# Minibinder variants against a bacterial DUF5069 domain-containing protein

The target is a DUF5069 domain-containing protein from bacteria.

Target sequence: MSMKNKGKDLTKEAPRSPHEKIGGFVIIARAIDKCRAELWGKAGEYRFDCPLDNYLFSFKGLKGADVKKFVETGASDGEIVEWVKKNGMPKTEAEIAEWSKTIAVNNYSSEPDSKSWLEGENRRLGLQKDGTLFDMLDADDATCFKGGSNVCL

Starting binder: QPTPDEIFAFLLSLVARLAKKNKNNPKKQKRLDRGFRFIFRFLFKRGGKTVEELAEILEEAAR

Modelled complex:
Amino acid sequence: MSMKNKGKDLTKEAPRSPHEKIGGFVIIARAIDKCRAELWGKAGEYRFDCPLDNYLFSFKGLKGADVKKFVETGASDGEIVEWVKKNGMPKTEAEIAEWSKTIAVNNYSSEPDSKSWLEGENRRLGLQKDGTLFDMLDADDATCFKGGSNVCL
Amino acid sequence: QPTPDEIFAFLLSLVARLAKKNKNNPKKQKRLDRGFRFIFRFLFKRGGKTVEELAEILEEAAR
């Protein structure tokens, strides 16, 4: 398949941060990068439709397979976001913004075992103890691509 | 179908319980740490395993 929008080579650089928004959705930019890389054969250690991506899919009542099928058509970021907004469970812009805020600030403060785990990962990465899951993922990605190649496998 | 939050909570809780149960066994702690790093990839970077398969990996590390 020739892809108009094949995206990044994820064996050489990280996908977009889970913080990055398109159409108000966090996660979606990262999910698109992983999906395109998977279709292109350059996903490295990354895979589309992982549990993180399924925060978005469950919020919208979508199947990762159907999103992948649409990305495979060569759709742009904007077209993919419009497809995601149009399909599944309807959400207002206010609901999307609140969902995005809730996920982006999550540090598992109300779940002791998950909190303890994230604190351990934050320590390993030199981050603030109460830092968020998304900030931890960004730092982990950054350590994986020091020197221009993936060292985390 | 459990939500992603429920999956994360279950697996992370299981890791914490197994680590606590085996806190005086450095060999099991090391195996659990390896098993957890393996799970990390599937939770946040990869798909392709069920929550049951991930739980079994952790349980085997603690045996």
């Amino acid at each position: 398949m020739s892809m108009k929008n094949k995206g990044k080579d994820l064996t050489k650089e990280a996908p977009r941060s889970p913080h990055e928004k398109i159409g108000g959705f966090v996660i979606i930019a990262r999910a698109i990068d992983k999906c395109r890389a998977e279709l292109w054969g350059k996903a490295g250690e990354y895979r589309f439709d992982c549990p993180l991506d399924n925060y978005l899919f469950s919020f919208k009542g979508l199947k990762g397979a159907d999103v992948k099928k649409f990305v495979e058509t060569g759709a742009s970021d904007g077209e993919i976001v419009e497809w995601v907004k149009k399909n599944g469970m309807p959400k207002t812009e206010a609901e999307i913004a609140e969902w995005s805020k809730t996920i982006a600030v999550n540090n598992y403060s109300s779940e002791p075992d998950s909190k303890s785990w994230l604190e351990g990962e934050n320590r390993r990465l030199g981050l603030q103890k109460d830092g968020t899951l998304f900030d931890m993922l960004d730092a982990d990605d950054a350590t994986c691509f020091k020197g221009g190649s993936n060292v985390c496998l | 179908q459990p939500t992603p939050d429920e999956i994360f909570a279950f697996l992370l809780s299981l890791v914490a319980r197994l680590a606590k149960k085996n806190k005086n066994n450095p060999k099991k702690q090391k195996r659990l740490d390896r098993g957890f790093r393996f799970i990390f990839r599937f939770l946040f970077k990869r798909g392709g395993k069920t929550v049951e398969e991930l739980a079994e990996i952790l349980e085997e590390a603690a045996r």

All structures and outcomes here are computed predictions, not experimental measurements.

## 1. L43F

For L43F, the predicted call is worse binding than the starting design, our initial baseline. Binder Leu43, in helix 2, rests against target Pro51 and makes a main-chain hydrogen bond with target Leu52. The mutant cannot be placed reliably, so we can only infer that a rigid ring fits poorly where the backbones come so close.

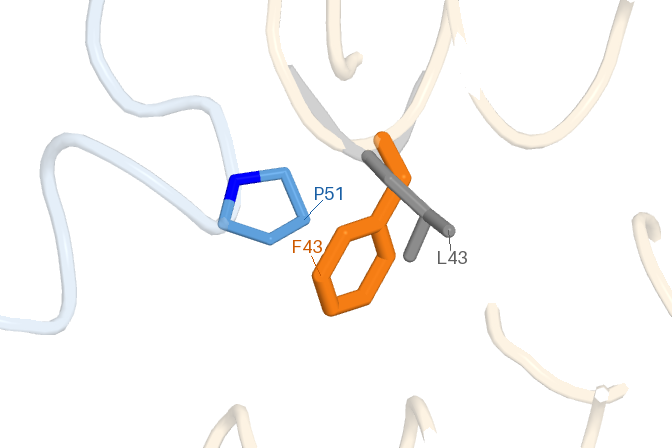
L43F beside target Pro51, with the old side chain in gray, the new one in orange and the target in blue. Here and below, any dashes link polar atoms that lie close in one sampled model; only those that persist from model to model count as bonds in the text.

## 2. F8V/A16H

As for F8V/A16H, the binder ends up with weaker predicted binding. In helix 1, Phe8 covers target Pro51, Leu52 and Tyr55, while Ala16 meets target Asp113. Valine may leave that hydrophobic patch exposed, or histidine may crowd the aspartate. With both changed and no dependable model of the complex, neither can be singled out.

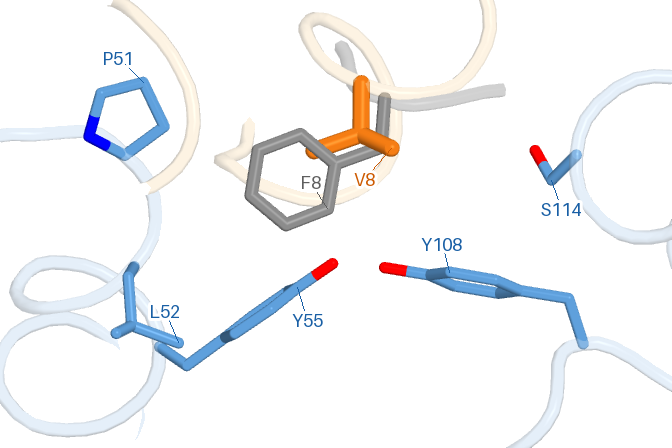
F8V among target Pro51, Leu52, Tyr55, Tyr108 and Ser114.

## 3. K45E

Relative to the baseline, K45E is predicted to bind far worse. Binder Lys45, in helix 2, forms salt bridges with target Asp140 and Asp141, lies along target Tyr46 and pairs its backbone with target Arg47. The mutant's placement is uncertain, but reversing the charge beside those aspartates probably turns attraction into repulsion.

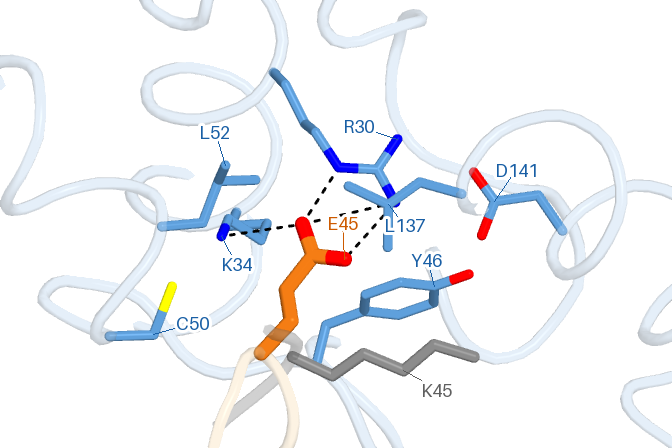
K45E with target Arg30, Lys34, Tyr46, Leu137 and Asp141.

## 4. F36Y

The F36Y mutant is expected to bind less avidly than the baseline. Binder Phe36, in helix 2, has no consistent partner on the target at this stage, and the mutant gives no trustworthy complex. The contacts do not explain why an added hydroxyl hurts.

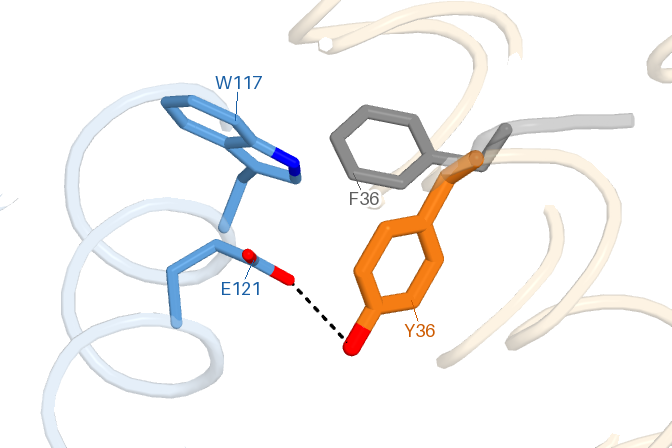
F36Y near target Trp117 and Glu121.

## 5. F44W

Here we examine F44W, which greatly diminishes predicted binding. Binder Phe44 projects from helix 2 into a hydrophobic cluster of target Leu52, Trp117, Leu133 and Leu137. No convincing pose emerges with tryptophan, whose indole is plausibly too large for a site that accommodates a phenyl ring.

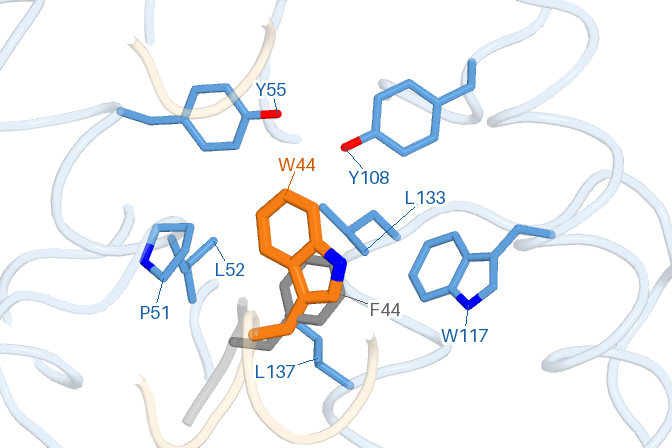
F44W among target Leu52, Trp117, Leu133 and Leu137.

## 6. F40V

For F40V, the computed call is worse. A helical turn before Phe44, binder Phe40 spreads across target Trp117, Met136, Leu137 and Asp140. The new contacts cannot be read reliably, but short, β-branched valine probably cannot span this surface, and it is also a poorer helix former.

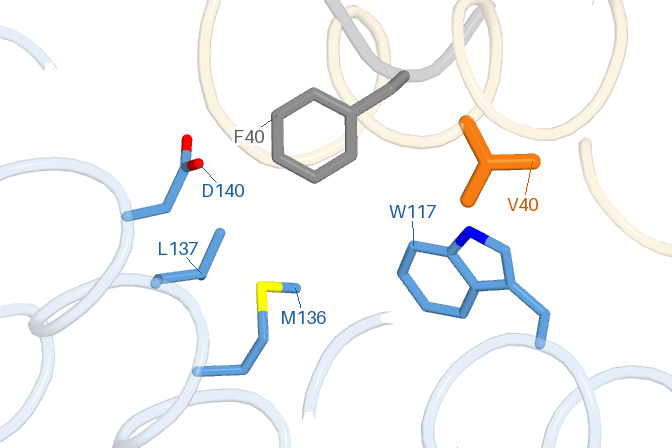
F40V facing target Trp117, Met136, Leu137 and Asp140.

## 7. F40L

As for F40L, modelled binding ends up weaker, again without a well-defined pose. Leucine is hydrophobic and comfortable in a helix, so those properties seem insufficient. Together with valine, it suggests that the surface around target Met136 and Leu137 prefers the breadth of an aromatic ring.

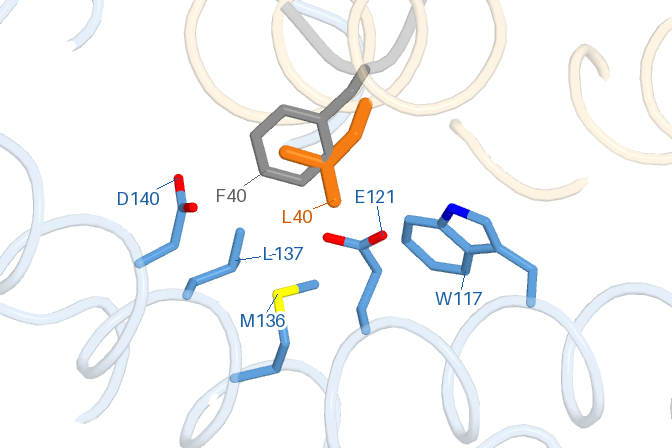
F40L with target Trp117, Glu121, Met136, Leu137 and Asp140.

## 8. G47D

Relative to the baseline, G47D is predicted to bind worse. Binder Gly47, in the loop after helix 2, only grazes target Arg47 and Cys50. An aspartate could in principle pair with that arginine, but no reliable complex supports this. The loop may need glycine's small size or backbone freedom.

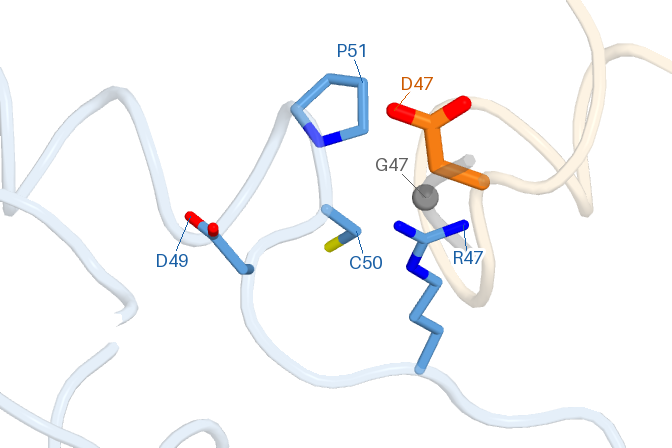
G47D beside target Arg47, Asp49, Cys50 and Pro51.

## 9. F8Y/K45V

The F8Y/K45V mutant is expected to bind far less avidly than the baseline, and its position on the target is unresolved. Binder Tyr8 adds a hydroxyl to the ring facing target Pro51, Leu52 and Tyr55, while binder Val45 cannot form salt bridges with target Asp140 and Asp141. Losing the lysine is the likelier cause, given K45E, but this candidate does not separate the mutations.

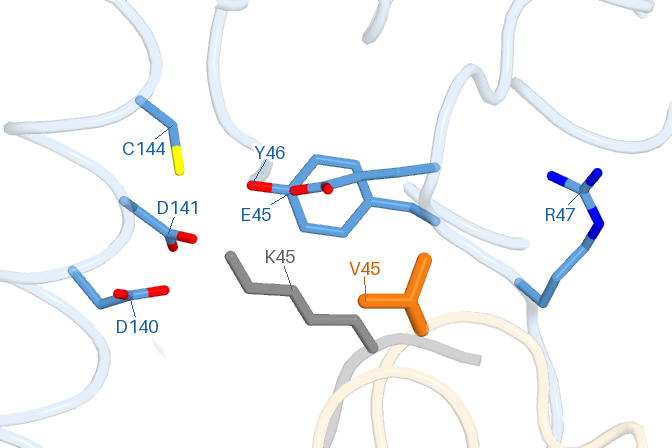
K45V superimposed on the baseline pose, near target Tyr46, Arg47, Asp140 and Asp141.

## 10. L12A

Here the mutation is L12A, and predicted binding is enhanced. Binder Leu12, in helix 1, lies against target Ser114 and Trp117, whereas alanine meets target Asp113. Binder Phe8 trades target Pro51 and Tyr55 for Tyr108 and Ser114, and binder Pro4 picks up target Pro51, although binder Leu43 loses its main-chain hydrogen bond. The smaller residue apparently lets helix 1 settle differently. L12A enters the baseline.

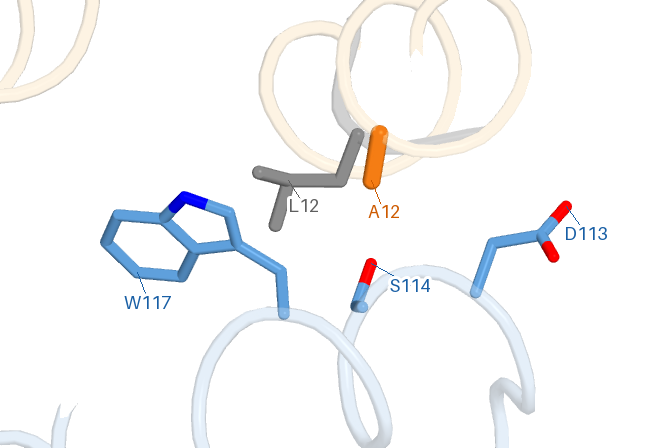
L12A opposite target Asp113, Ser114 and Trp117.

## 11. F36M

For F36M, the predicted call is better. In the current baseline, binder Phe36 touches target Trp117, and methionine keeps that contact. Binder Leu43 regains its hydrogen bond and Lys45 reaches target Leu137, although binder Asp33 approaches the like charge of target Glu121. A flexible side chain may fit against the tryptophan better than phenylalanine or tyrosine does. The baseline becomes L12A/F36M.

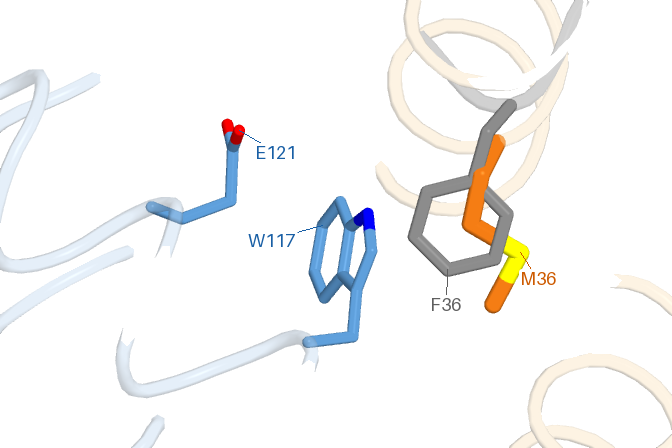
F36M next to target Trp117 and Glu121.

## 12. F42A/R46G

As for F42A/R46G, the candidate ends up binding worse in the prediction. Binder Arg46, at the end of helix 2, forms a salt bridge with target Glu45 and a hydrogen bond to the backbone of target Cys152; glycine offers only glancing contacts. Binder residue 42 merely brushes target Pro51 either way. That points toward the arginine, without isolating it.

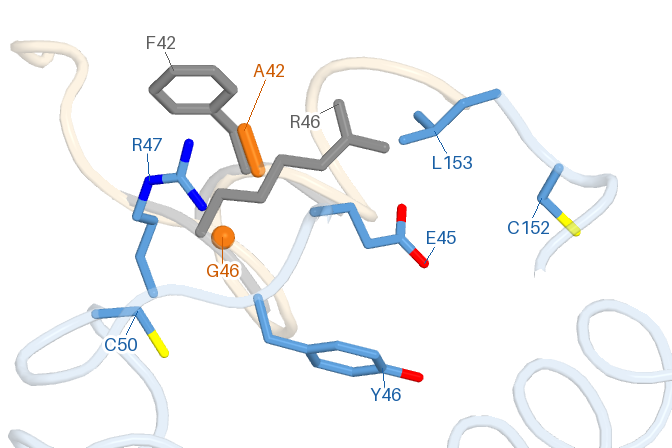
F42A/R46G with target Glu45, Tyr46, Arg47, Cys50 and Cys152.

## 13. R46G

Relative to the baseline, R46G alone is predicted to bind worse, so removing the arginine is enough to do harm. Its links to target Glu45 and Cys152 disappear. Binder Arg41 takes up a salt bridge with that glutamate, apparently without making up the loss. Glycine may also loosen the end of the helix.

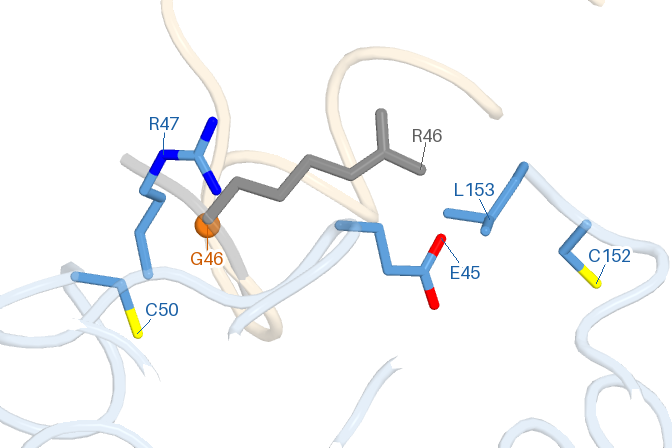
R46G near target Glu45, Arg47, Cys50, Cys152 and Leu153.

## 14. D5M/A12S

The D5M/A12S mutant is expected to bind more avidly than the baseline. Binder Asp5, early in helix 1, hardly engages the target, whereas methionine nestles against target Tyr55, Ile103 and Tyr108, with a hydrogen bond from its backbone to Tyr108. Binder Ser12 keeps alanine's contacts with target Asp113 and Ser114 and adds a hydrogen bond to the latter. Binder Ser13 also gains one to target Asp113. Either mutation could contribute, and both are carried forward.

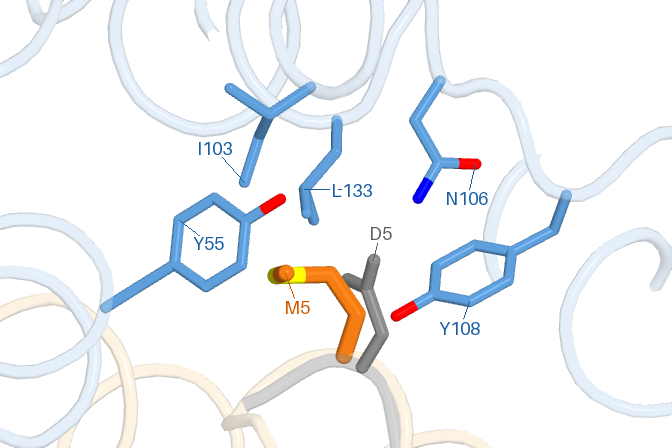
D5M among target Tyr55, Ile103, Asn106 and Tyr108.

## 15. G47Y

Here we turn to G47Y, which sharply diminishes computed binding. Binder Gly47 now skims target Cys50 and Pro51, and the tyrosine variant finds no credible pose. Since aspartate also hurts, limited room or a backbone conformation suited to glycine is a likelier explanation than charge.

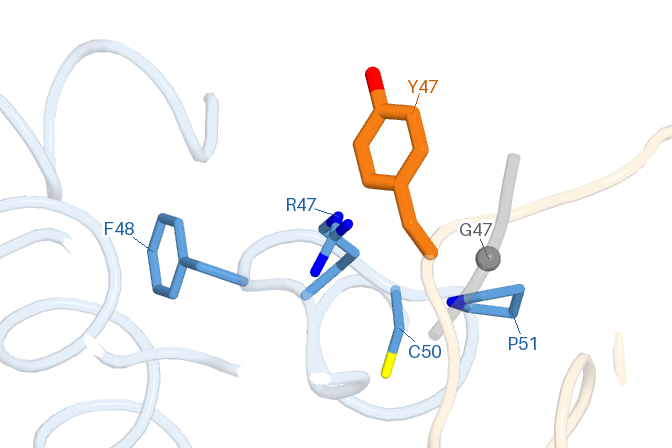
G47Y superimposed on the baseline pose, beside target Arg47, Phe48, Cys50 and Pro51.

## 16. M5D

For M5D, the modelled call is worse. The restored aspartate touches and hydrogen-bonds to target Tyr55 but gives up target Ile103 and Tyr108, while binder Thr3 and Ser13 also lose interactions. Because binder Ser12 stays, this isolates a benefit from methionine, probably through covering nonpolar surface. The serine's own contribution remains unsettled.

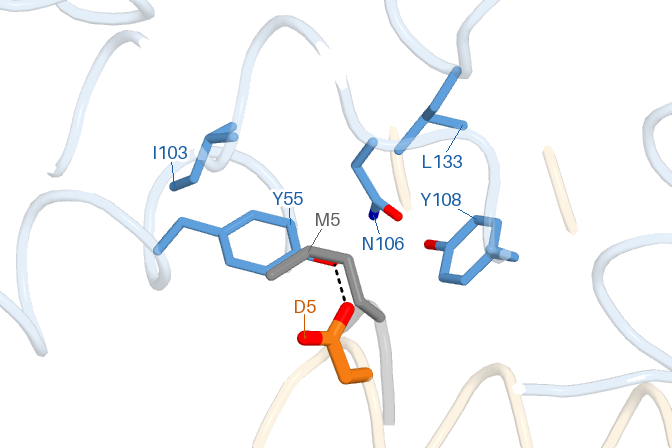
M5D with target Tyr55, Ile103, Asn106 and Tyr108.

## 17. S13H

As for S13H, the binder is predicted to bind about as well as before. Serine and histidine both hydrogen-bond from helix 1 to target Asp113, and the ring's additional packing there brings no evident gain. The baseline keeps Ser13.

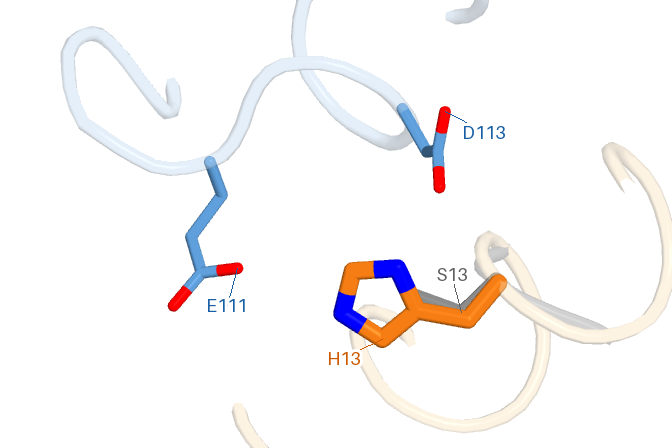
S13H near target Glu111 and Asp113.

## The best design and what the target wants

The best design carries D5M/L12S/F36M and is predicted to bind far better than the start, with a confidently modelled interface.

Final sequence: QPTPMEIFAFLSSLVARLAKKNKNNPKKQKRLDRGMRFIFRFLFKRGGKTVEELAEILEEAAR

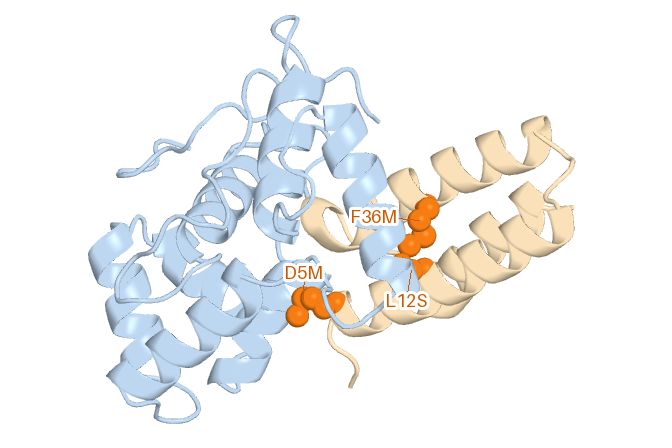
The final complex, with the target pale blue, the binder pale orange and the side chains changed by D5M/L12S/F36M as orange spheres.

The predictions favor a hydrophobic face on binder helix 2: Phe40 and Phe44 around target Leu133 and Leu137, Leu43 on target Pro51, and flexible Met36 against target Trp117. Beside it they favor positive charge, with binder Lys45 at target Asp140 and Asp141, and binder Arg46 near target Glu45 and the target's C-terminus.

On helix 1, they favor a long nonpolar side chain at position 5, reaching target Tyr55, Ile103 and Tyr108, and a small one at 12. Position 13 accepts serine or histidine. Binder Phe8 and Ala16 remain in contact, though neither is tested alone.

The changes they disfavor in the binder are larger aromatics at 43 and 44, smaller aliphatics at 40, tyrosine at 36, loss of the basic residues at 45 and 46, and replacement of Gly47.